# Changing an antibody Fv against a Rhizobium response regulator

The starting design is an antibody Fv that sits across the helices and loops of a response regulator transcription factor from Rhizobium, possibly just one domain of it. All structures and binding effects here are calculated, with nothing measured.

Target: MQDTTIHITPREKEVLQLQCEGKTAAEMSTILSLSAHTVRTYQARIKEKAGVYKDTALVAFAFRHGWVE

Starting design: VH: QVQLQESGPGLVKPSETLSLTCSVSGASISDGANIWIRQPAGKGLEWIGRFPFRLDTDYNPSLRSRVTMSVDTSKNQFSLKLTSVTAADTAVYYCARLEYIEETGRFSEYWGQGTLVTVSS VL: DIQMTQSPATLSASVGDRVSITCRASQSISKRLAWYQQKPGKAPKLLIYKASTLQSGVPSRFSGSGSGSEFTLTISSLQPDDFAIYYCQQRGISTSTFGQGTKVEIK

The predicted pose of the binder on its target:
């Protein structure tokens, strides 16, 4: 299997960073001026791109690979 | 345990490309973010960029047009290229890594000792 | 771009003094702020990250506070080893910026 560079859009980066800071979907919705549905849609896109299937796995993946701090 | 060491030419001619490599021991390059920072003599720190593993690199906007970072997983190294250098690019260049330690839930940050690169004819 | 402004630029103090350095961000950075100490000829050393979390091995006389756009590094009782240059760093989502530095020197 060959590792490829994953592209995360600016909007997806914002959602990922807030999620890794422990914000709830409601908090992210307020901060980003998005519906909770839209926040969850971005979270699903990031999980698909990272190849993980749970929010806790995405957070662990992001920390392990240096995507967030 | 984790150690970083910068390597590359200490003298680069104006208009040419500055190339540096950071060798990482004691940790896998896949387990963190790779960072370059520089500091001109007697001046402050300037962040150059951050390359998380398998994610697009983030660059300092003022350098973005001239800078490229890359990773060599097989050698456990990451590299910096800065094109079209001038005397203003003379600085000590540091590589650094930020790693998350799952066992403690904390971050560890590692720095190389720095290498001086002088841009002079 | 997020600009980081430190004050003061230079701080003269005596051993035993309580000293504080401030760092202001041009926009809110939540708690994404780190503090570094740097001595001549050496790489910077991380003291504090996430605004207030003390790095392992850093003496407890160092503390950080603040959130949003204003942050403070405090040394409760200055020691001879603490004369150095201090930098703040914002660790943003895409980019990072250092403050210009604060030199703490012996009075």
């Amino acid at each position: 299997m060959q590792d490829t560079t994953i592209h995360i859009t600016p909007r997806e980066k914002e959602v990922l960073q807030l999620q890794c800071e422990g914000k709830t979907a409601a908090e992210m919705s307020t901060i980003l001026s998005l519906s909770a549905h839209t926040v969850r849609t971005y979270q699903a896109r990031i999980k698909e791109k990272a190849g993980v299937y749970k929010d806790t796995a995405l957070v662990a993946f992001a920390f392990r690979h240096g995507w967030v701090e | 345990q984790v150690q970083l060491q910068e390597s590359g030419p200490g003298l680069v001619k104006p208009s040419e490309t500055l190339s540096l490599t950071c060798s990482v021991s004691g940790a896998s390059i896949s387990d963190g973010a790779n960072i370059w920072i520089r500091q001109p003599a007697g001046k402050g720190l300037e962040w150059i960029g951050r390359f998380p593993f398998r994610l697009d690199t983030d660059y300092n906007p003022s350098l973005r047009s001239r800078v490229t970072m890359s990773v060599d997983t097989s050698k456990n190294q990451f590299s910096l290229k800065l094109t079209s250098v001038t005397a203003a690019d003379t600085a000590v260049y540091y590589c650094a890594r930020l790693e998350y330690i799952e066992e403690t839930g904390r971050f560890s940050e590692y720095w190389g000792q720095g290498t001086l690169v002088t841009v002079s004819s | 771009d997020i600009q980081m402004t430190q004050s003061p630029a230079t701080l003269s103090a005596s051993v035993g003094d309580r000293v504080s350095i401030t760092c202001r961000a041009s926009q809110s950075i939540s708690k994404r702020l780190a503090w570094y100490q740097q001595k001549p000829g050496k790489a910077p050393k991380l003291l504090i990250y996430k605004a207030s979390t003390l790095q392992s091995g850093v003496p407890s006389r160092f503390s950080g506070s603040g959130s949003g756009s204003e942050f403070t590094l405090t040394i409760s009782s200055l020691q001879p080893d603490d004369f150095a240059i201090y930098y703040c760093q914002q660790r943003g989502i895409s980019t990072s910026t250092f403050g210009q530095g604060t030199k703490v020197e012996i009075k």

Residues are numbered sequentially along each chain, without an antibody numbering scheme. Heavy-chain CDR-H2 lies against the target's N-terminal stretch and its H65 to W67 segment, while CDR-H3 covers target F63. Light-chain I93 rests on the helix carrying target K13 and Q17. Salt bridges join heavy-chain D31, R50, R54 and D58 to target R64, E69, D3 and K13, respectively, and light-chain R32 and R91 to target E21 and E69.

Each trial is built on and compared with the current lead, initially this design.

## Target E69 and the CDR-H2 surface

Trial 1 changes light-chain R to H at position 91 and is predicted to diminish binding greatly. The arginine lies against target E69 and pairs with its charge, whereas the histidine variant cannot be placed reliably on the target. Histidine is shorter and mostly neutral, so it probably cannot replace that salt bridge.

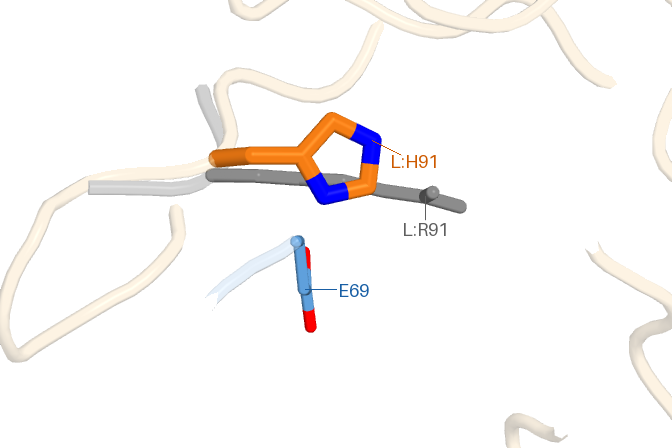
Light-chain R to H at position 91 beside target E69, with the old side chain gray, the new one orange and the target blue. Only one of the repeated predictions is pictured each time, with dashes for its possible hydrogen bonds; only those that persist from model to model count as bonds in the text.

Trial 2 makes three heavy-chain changes, F to L at position 53, R to Y at position 54 and L to Y at position 55, and ranks lower. L53 loses the backbone hydrogen bonds to target H65 and W67. Y54 keeps the backbone pairing with target I6 but gives up the D3 salt bridge, while Y55 adds contact with target K13. The losses seem to outweigh the new packing, though no single change can be blamed.

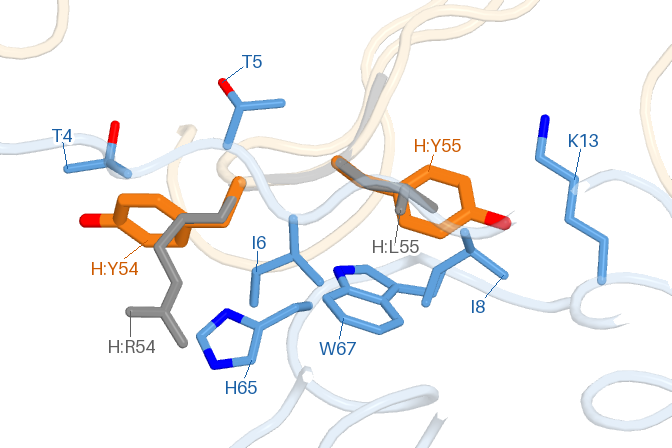
Heavy-chain R to Y at position 54 and L to Y at position 55, with target T4, I6, I8, K13, H65 and W67.

Trial 3 combines heavy-chain R to A at position 54, D to S at position 58 and F to L at position 107, and is expected to hurt. A54 retains only its backbone bond to target I6, S58 hardly reaches target K13, and L107 leaves target F63. Losing the salt bridges to both D3 and K13 is a plausible cause.

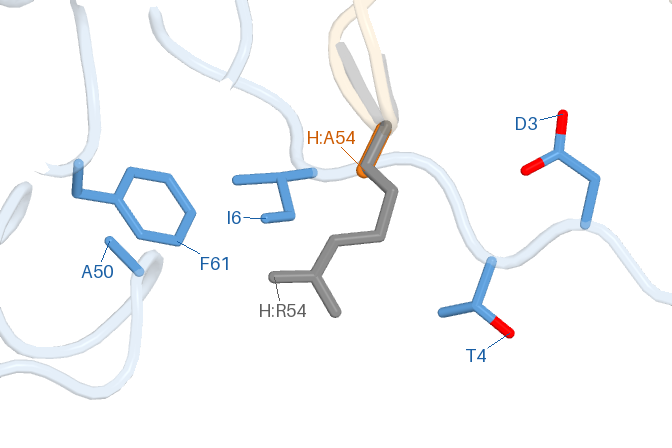
Heavy-chain R to A at position 54, near target D3, T4 and I6.

## Around target E21 and F63

In trial 4, light-chain S to D at position 30 is predicted to be harmless but no help, and is not kept. The serine only grazes target E21, and aspartate puts a like charge beside it. The position may be peripheral enough for water to screen the repulsion.

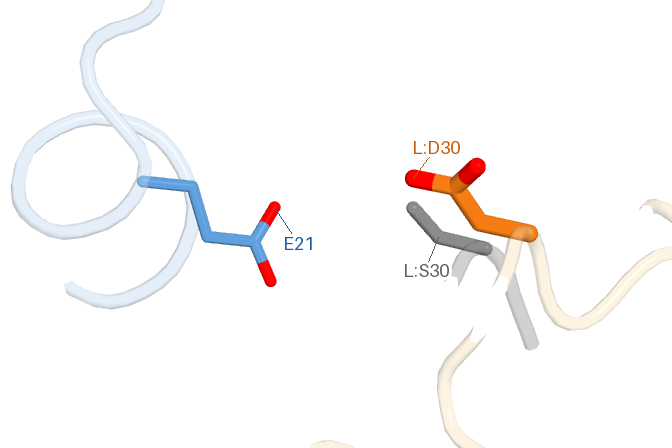
Light-chain S to D at position 30, next to target E21.

Trial 5 pairs heavy-chain F to Y at position 107 with light-chain S to D at position 94, and the variant is less likely to bind, by the model. The tyrosine hydrogen-bonds to the backbone of target F63 and V68, but its packing moves from E69 to G66. Light-chain D94, like the serine, scarcely meets target K13. New hydrogen bonds may not repay the cost of taking polar groups out of water, although either change could be responsible.

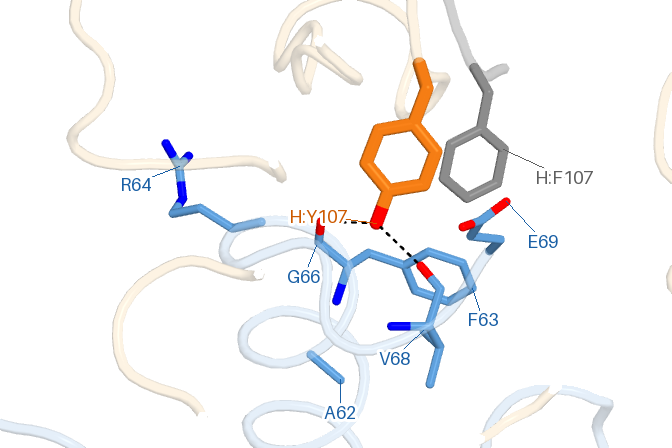
Heavy-chain F to Y at position 107, among target F63, G66, V68 and E69.

Light-chain R to T at position 32, in trial 6, is predicted to be harmful. The arginine forms a salt bridge with target E21, while the short, neutral threonine makes no lasting contact. As a lone change, this suggests that the charge pair contributes.

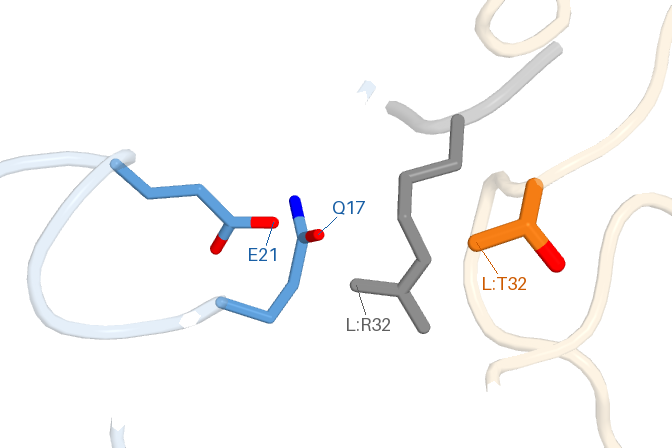
Light-chain R to T at position 32, with target Q17 and E21.

## CDR-H1 and CDR-L3

Trial 7 changes heavy-chain G to Q at position 32, plus light-chain R to H at position 91 and S to M at position 94. It ranks far lower. In the current lead, the glycine shares a backbone hydrogen bond with target R64, but the variant has no dependable placement to compare. The histidine has this effect alone in trial 1, so little can be learned about its companions.

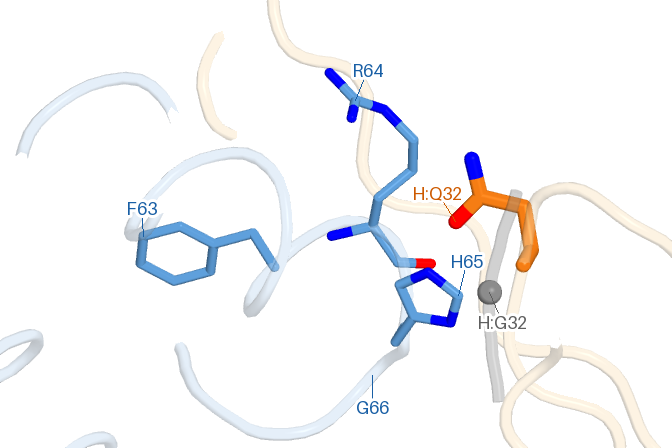
Heavy-chain G to Q at position 32, by target F63, R64, H65 and G66.

Trial 8 brings heavy-chain S to N at position 30 together with light-chain R to L at position 91 and S to I at position 94, and is expected to hurt badly. Heavy-chain S30 has a backbone hydrogen bond to target H65, but the variant's contacts are again uncertain. Leucine offers target E69 no charge, and removal of light-chain R91 is the likely common thread with trials 1 and 7.

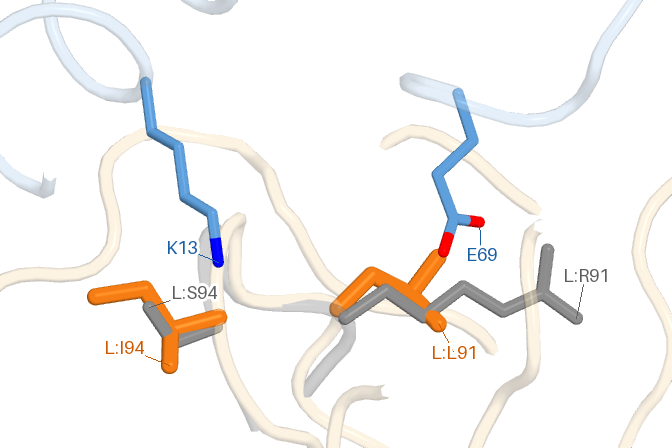
Light-chain R to L at position 91 and S to I at position 94, overlaid on the earlier design's pose with target K13 and E69.

## CDR-H3 and the interface rim

In trial 9, heavy-chain S to F at position 108 and light-chain S to L at position 30 are together predicted to boost binding. Neither residue at heavy-chain 108 holds a contact with the target. Light-chain L30 brushes target L18 as well as E21, and heavy-chain F53 picks up contact with target D3. These small differences do not really explain the gain. Both changes enter the current lead.

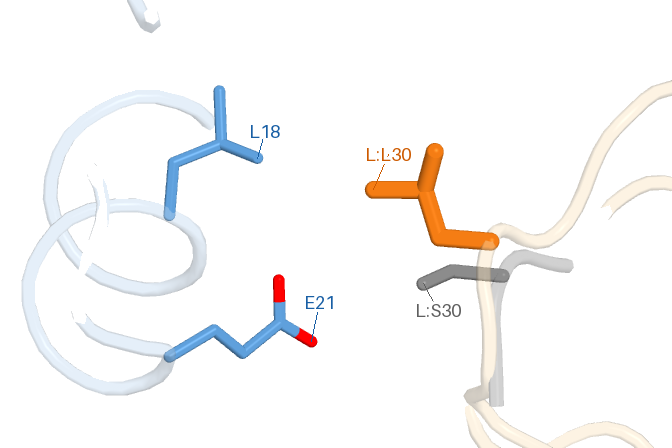
Light-chain S to L at position 30, near target L18 and E21.

Trial 10 changes heavy-chain D to R at position 31, L to I at position 98 and Y to S at position 100, and is predicted to be very harmful. D31 only skims target R64 in the current lead, as does its replacement. I98 draws back from target E69, and although S100 still meets target F63, heavy-chain F107 no longer does. The whole Fv shifts, perhaps because the ring at position 100 supports the loop or because R31 and target R64 repel.

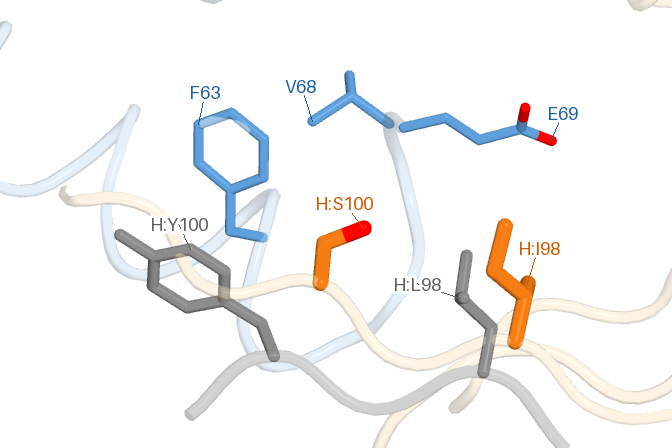
Heavy-chain Y to S at position 100 and L to I at position 98, with target F63, V68 and E69.

## The helix carrying target K13

With light-chain L to I at position 30 and I to D at position 93, trial 11 is much less likely to bind, by the model. L30 is marginal to the interface, but I93 nestles against target K13 and Q17. The variant finds no trustworthy binding position. Aspartate probably suits the hydrocarbon stems of those side chains poorly, despite the lysine's charge, though it is not tested alone.

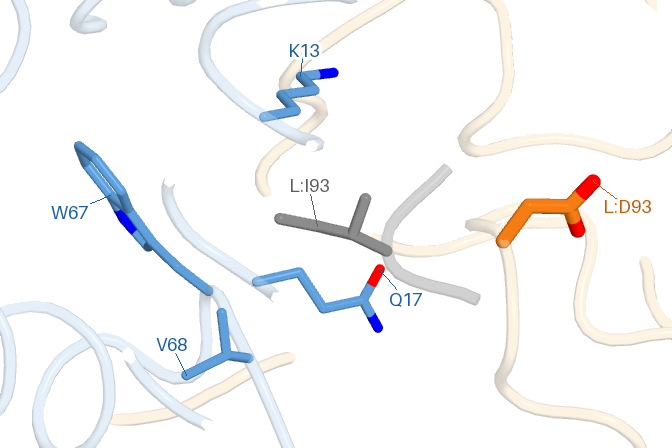
Light-chain I to D at position 93, overlaid on the earlier design's pose with target K13, Q17, W67 and V68.

Heavy-chain D to Y at position 58, in trial 12, is predicted to diminish binding sharply. The salt bridge to target K13 becomes an ordinary hydrogen bond, and heavy-chain F53 and R54 lose contacts with target D3, T4 and H65. A bulky neutral ring appears both to replace the charge poorly and to disturb its own loop.

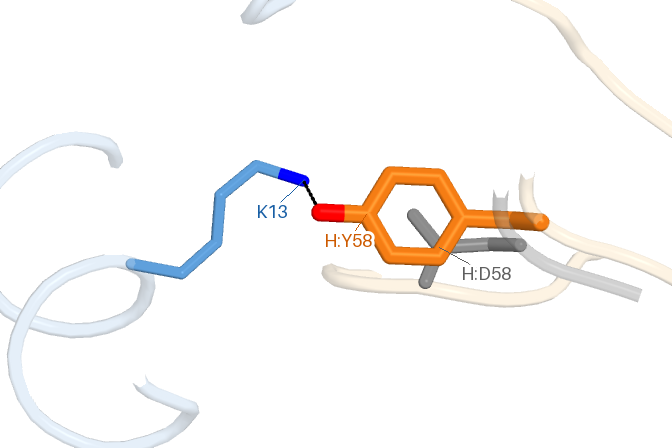
Heavy-chain D to Y at position 58, facing target K13.

Trial 13 changes light-chain S to L at position 94 and is predicted to be helpful. Where serine hardly reaches target K13, leucine settles against P10, K13 and E14. The proline ring and the stems of the two charged residues likely provide a nonpolar patch. The similarly nonpolar methionine and isoleucine appear here only alongside loss of light-chain R91, which could mask any benefit. L94 joins the current lead.

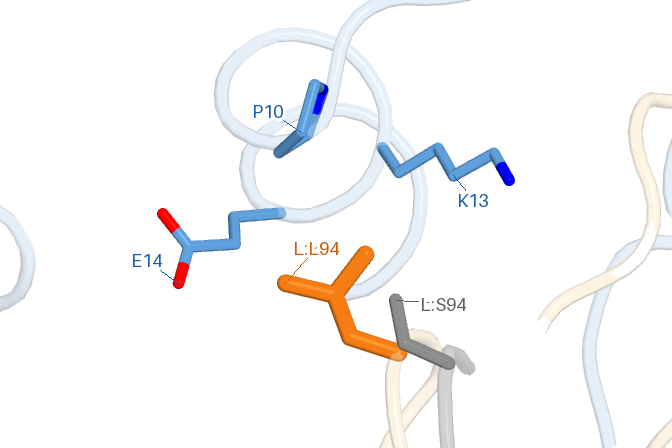
Light-chain S to L at position 94, with target P10, K13 and E14.

## Along target F63 to W67

Trial 14, heavy-chain F to T at position 53, ranks lower. Threonine keeps the backbone bonds to target H65 and W67 and adds hydrogen bonds to H65, but the ring's packing against target D3 and H65 disappears. Aromatic surface seems to matter more here than extra polar bonds, which also fits the leucine in trial 2.

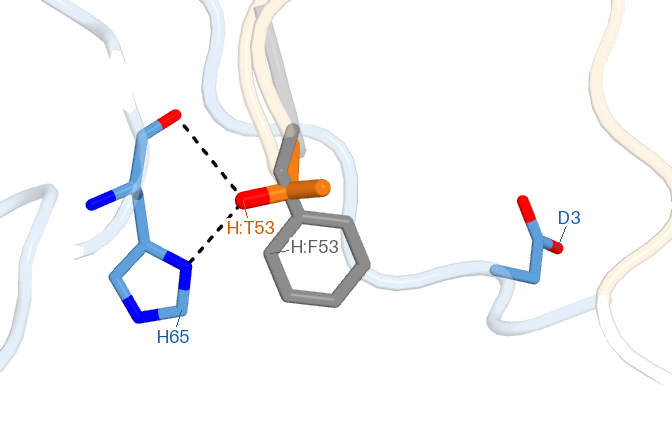
Heavy-chain F to T at position 53, beside target D3 and H65.

Heavy-chain Y to H at position 100, in trial 15, is expected to make little difference. Histidine stays against target F63 and reaches E69, while heavy-chain F107 loses its F63 contact. A smaller ring apparently suffices, but the current lead keeps tyrosine.

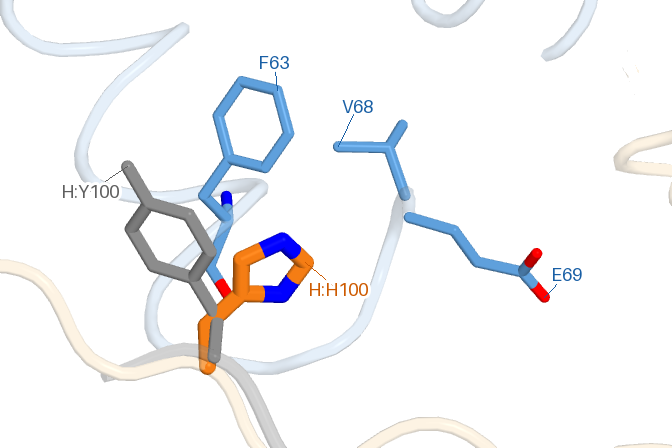
Heavy-chain Y to H at position 100, near target F63, V68 and E69.

Trial 16 couples heavy-chain L to V at position 55 with light-chain L to Y at position 94, and is predicted to diminish binding severely. Valine still meets target I8 and W67 but falls short of K13. Tyrosine hydrogen-bonds to target E14 and the P10 backbone, while heavy-chain R50 loses its bond to the target W67 backbone. Shrinking one neighbor of K13 and enlarging another may spoil the fit, but the contacts do not clearly explain so large a drop.

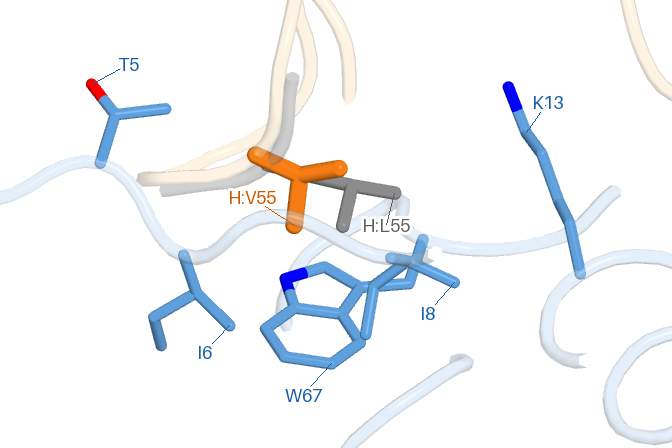
Heavy-chain L to V at position 55, among target I6, I8, K13 and W67.

Trial 17 changes heavy-chain D to S at position 31, T to P at position 57 and L to V at position 98, and ranks higher. S31 lightly touches target R64 and H65, P57 just reaches target K13 where threonine has no stable contact, and V98 eases away from target E69. The contacts offer no clear reason, although proline might stiffen CDR-H2 in a useful shape. All three changes are kept.

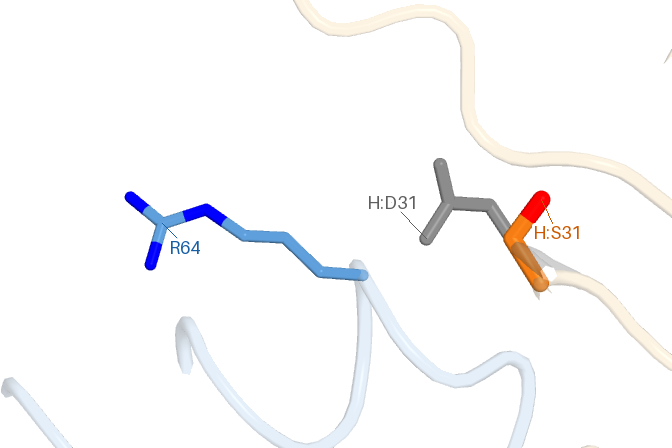
Heavy-chain D to S at position 31, next to target R64.

## The interface as a whole

The trial 17 design is the best overall and ranks far higher than the start. It carries heavy-chain S31, P57, V98 and F108, with light-chain L30 and L94.

Final design: VH: QVQLQESGPGLVKPSETLSLTCSVSGASISSGANIWIRQPAGKGLEWIGRFPFRLDPDYNPSLRSRVTMSVDTSKNQFSLKLTSVTAADTAVYYCARVEYIEETGRFFEYWGQGTLVTVSS VL: DIQMTQSPATLSASVGDRVSITCRASQSILKRLAWYQQKPGKAPKLLIYKASTLQSGVPSRFSGSGSGSEFTLTISSLQPDDFAIYYCQQRGILTSTFGQGTKVEIK

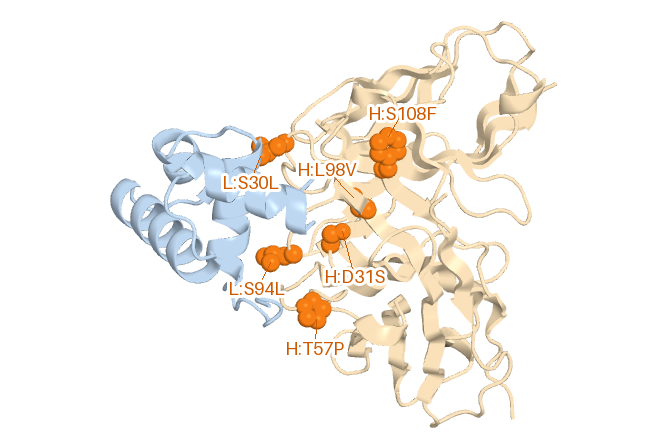
The final complex, with the target pale blue, the binder pale orange and side chains that differ from the start as orange spheres.

The predictions favor a binder that matches the target's charges: arginine at light-chain 91 for E69, aspartate at heavy-chain 58 for K13 and, less critically, arginine at light-chain 32 for E21. They also favor aliphatic side chains at light-chain 93 and 94, against the target helix from P10 to Q17.

On the heavy chain, they prefer phenylalanine at position 53 against target H65, and accept tyrosine or histidine at position 100 against target F63. Heavy-chain R54 along the target's N-terminus, L55 against target I8, K13 and W67, and F107 against target F63 and E69 also look worth keeping, though that evidence comes from combined changes.

The things to avoid, by these predictions, are neutralizing those three salt bridges, putting an acid at light-chain 93, and trading close packing for extra hydrogen bonds. Rim positions such as light-chain 30 appear to leave more room for variation.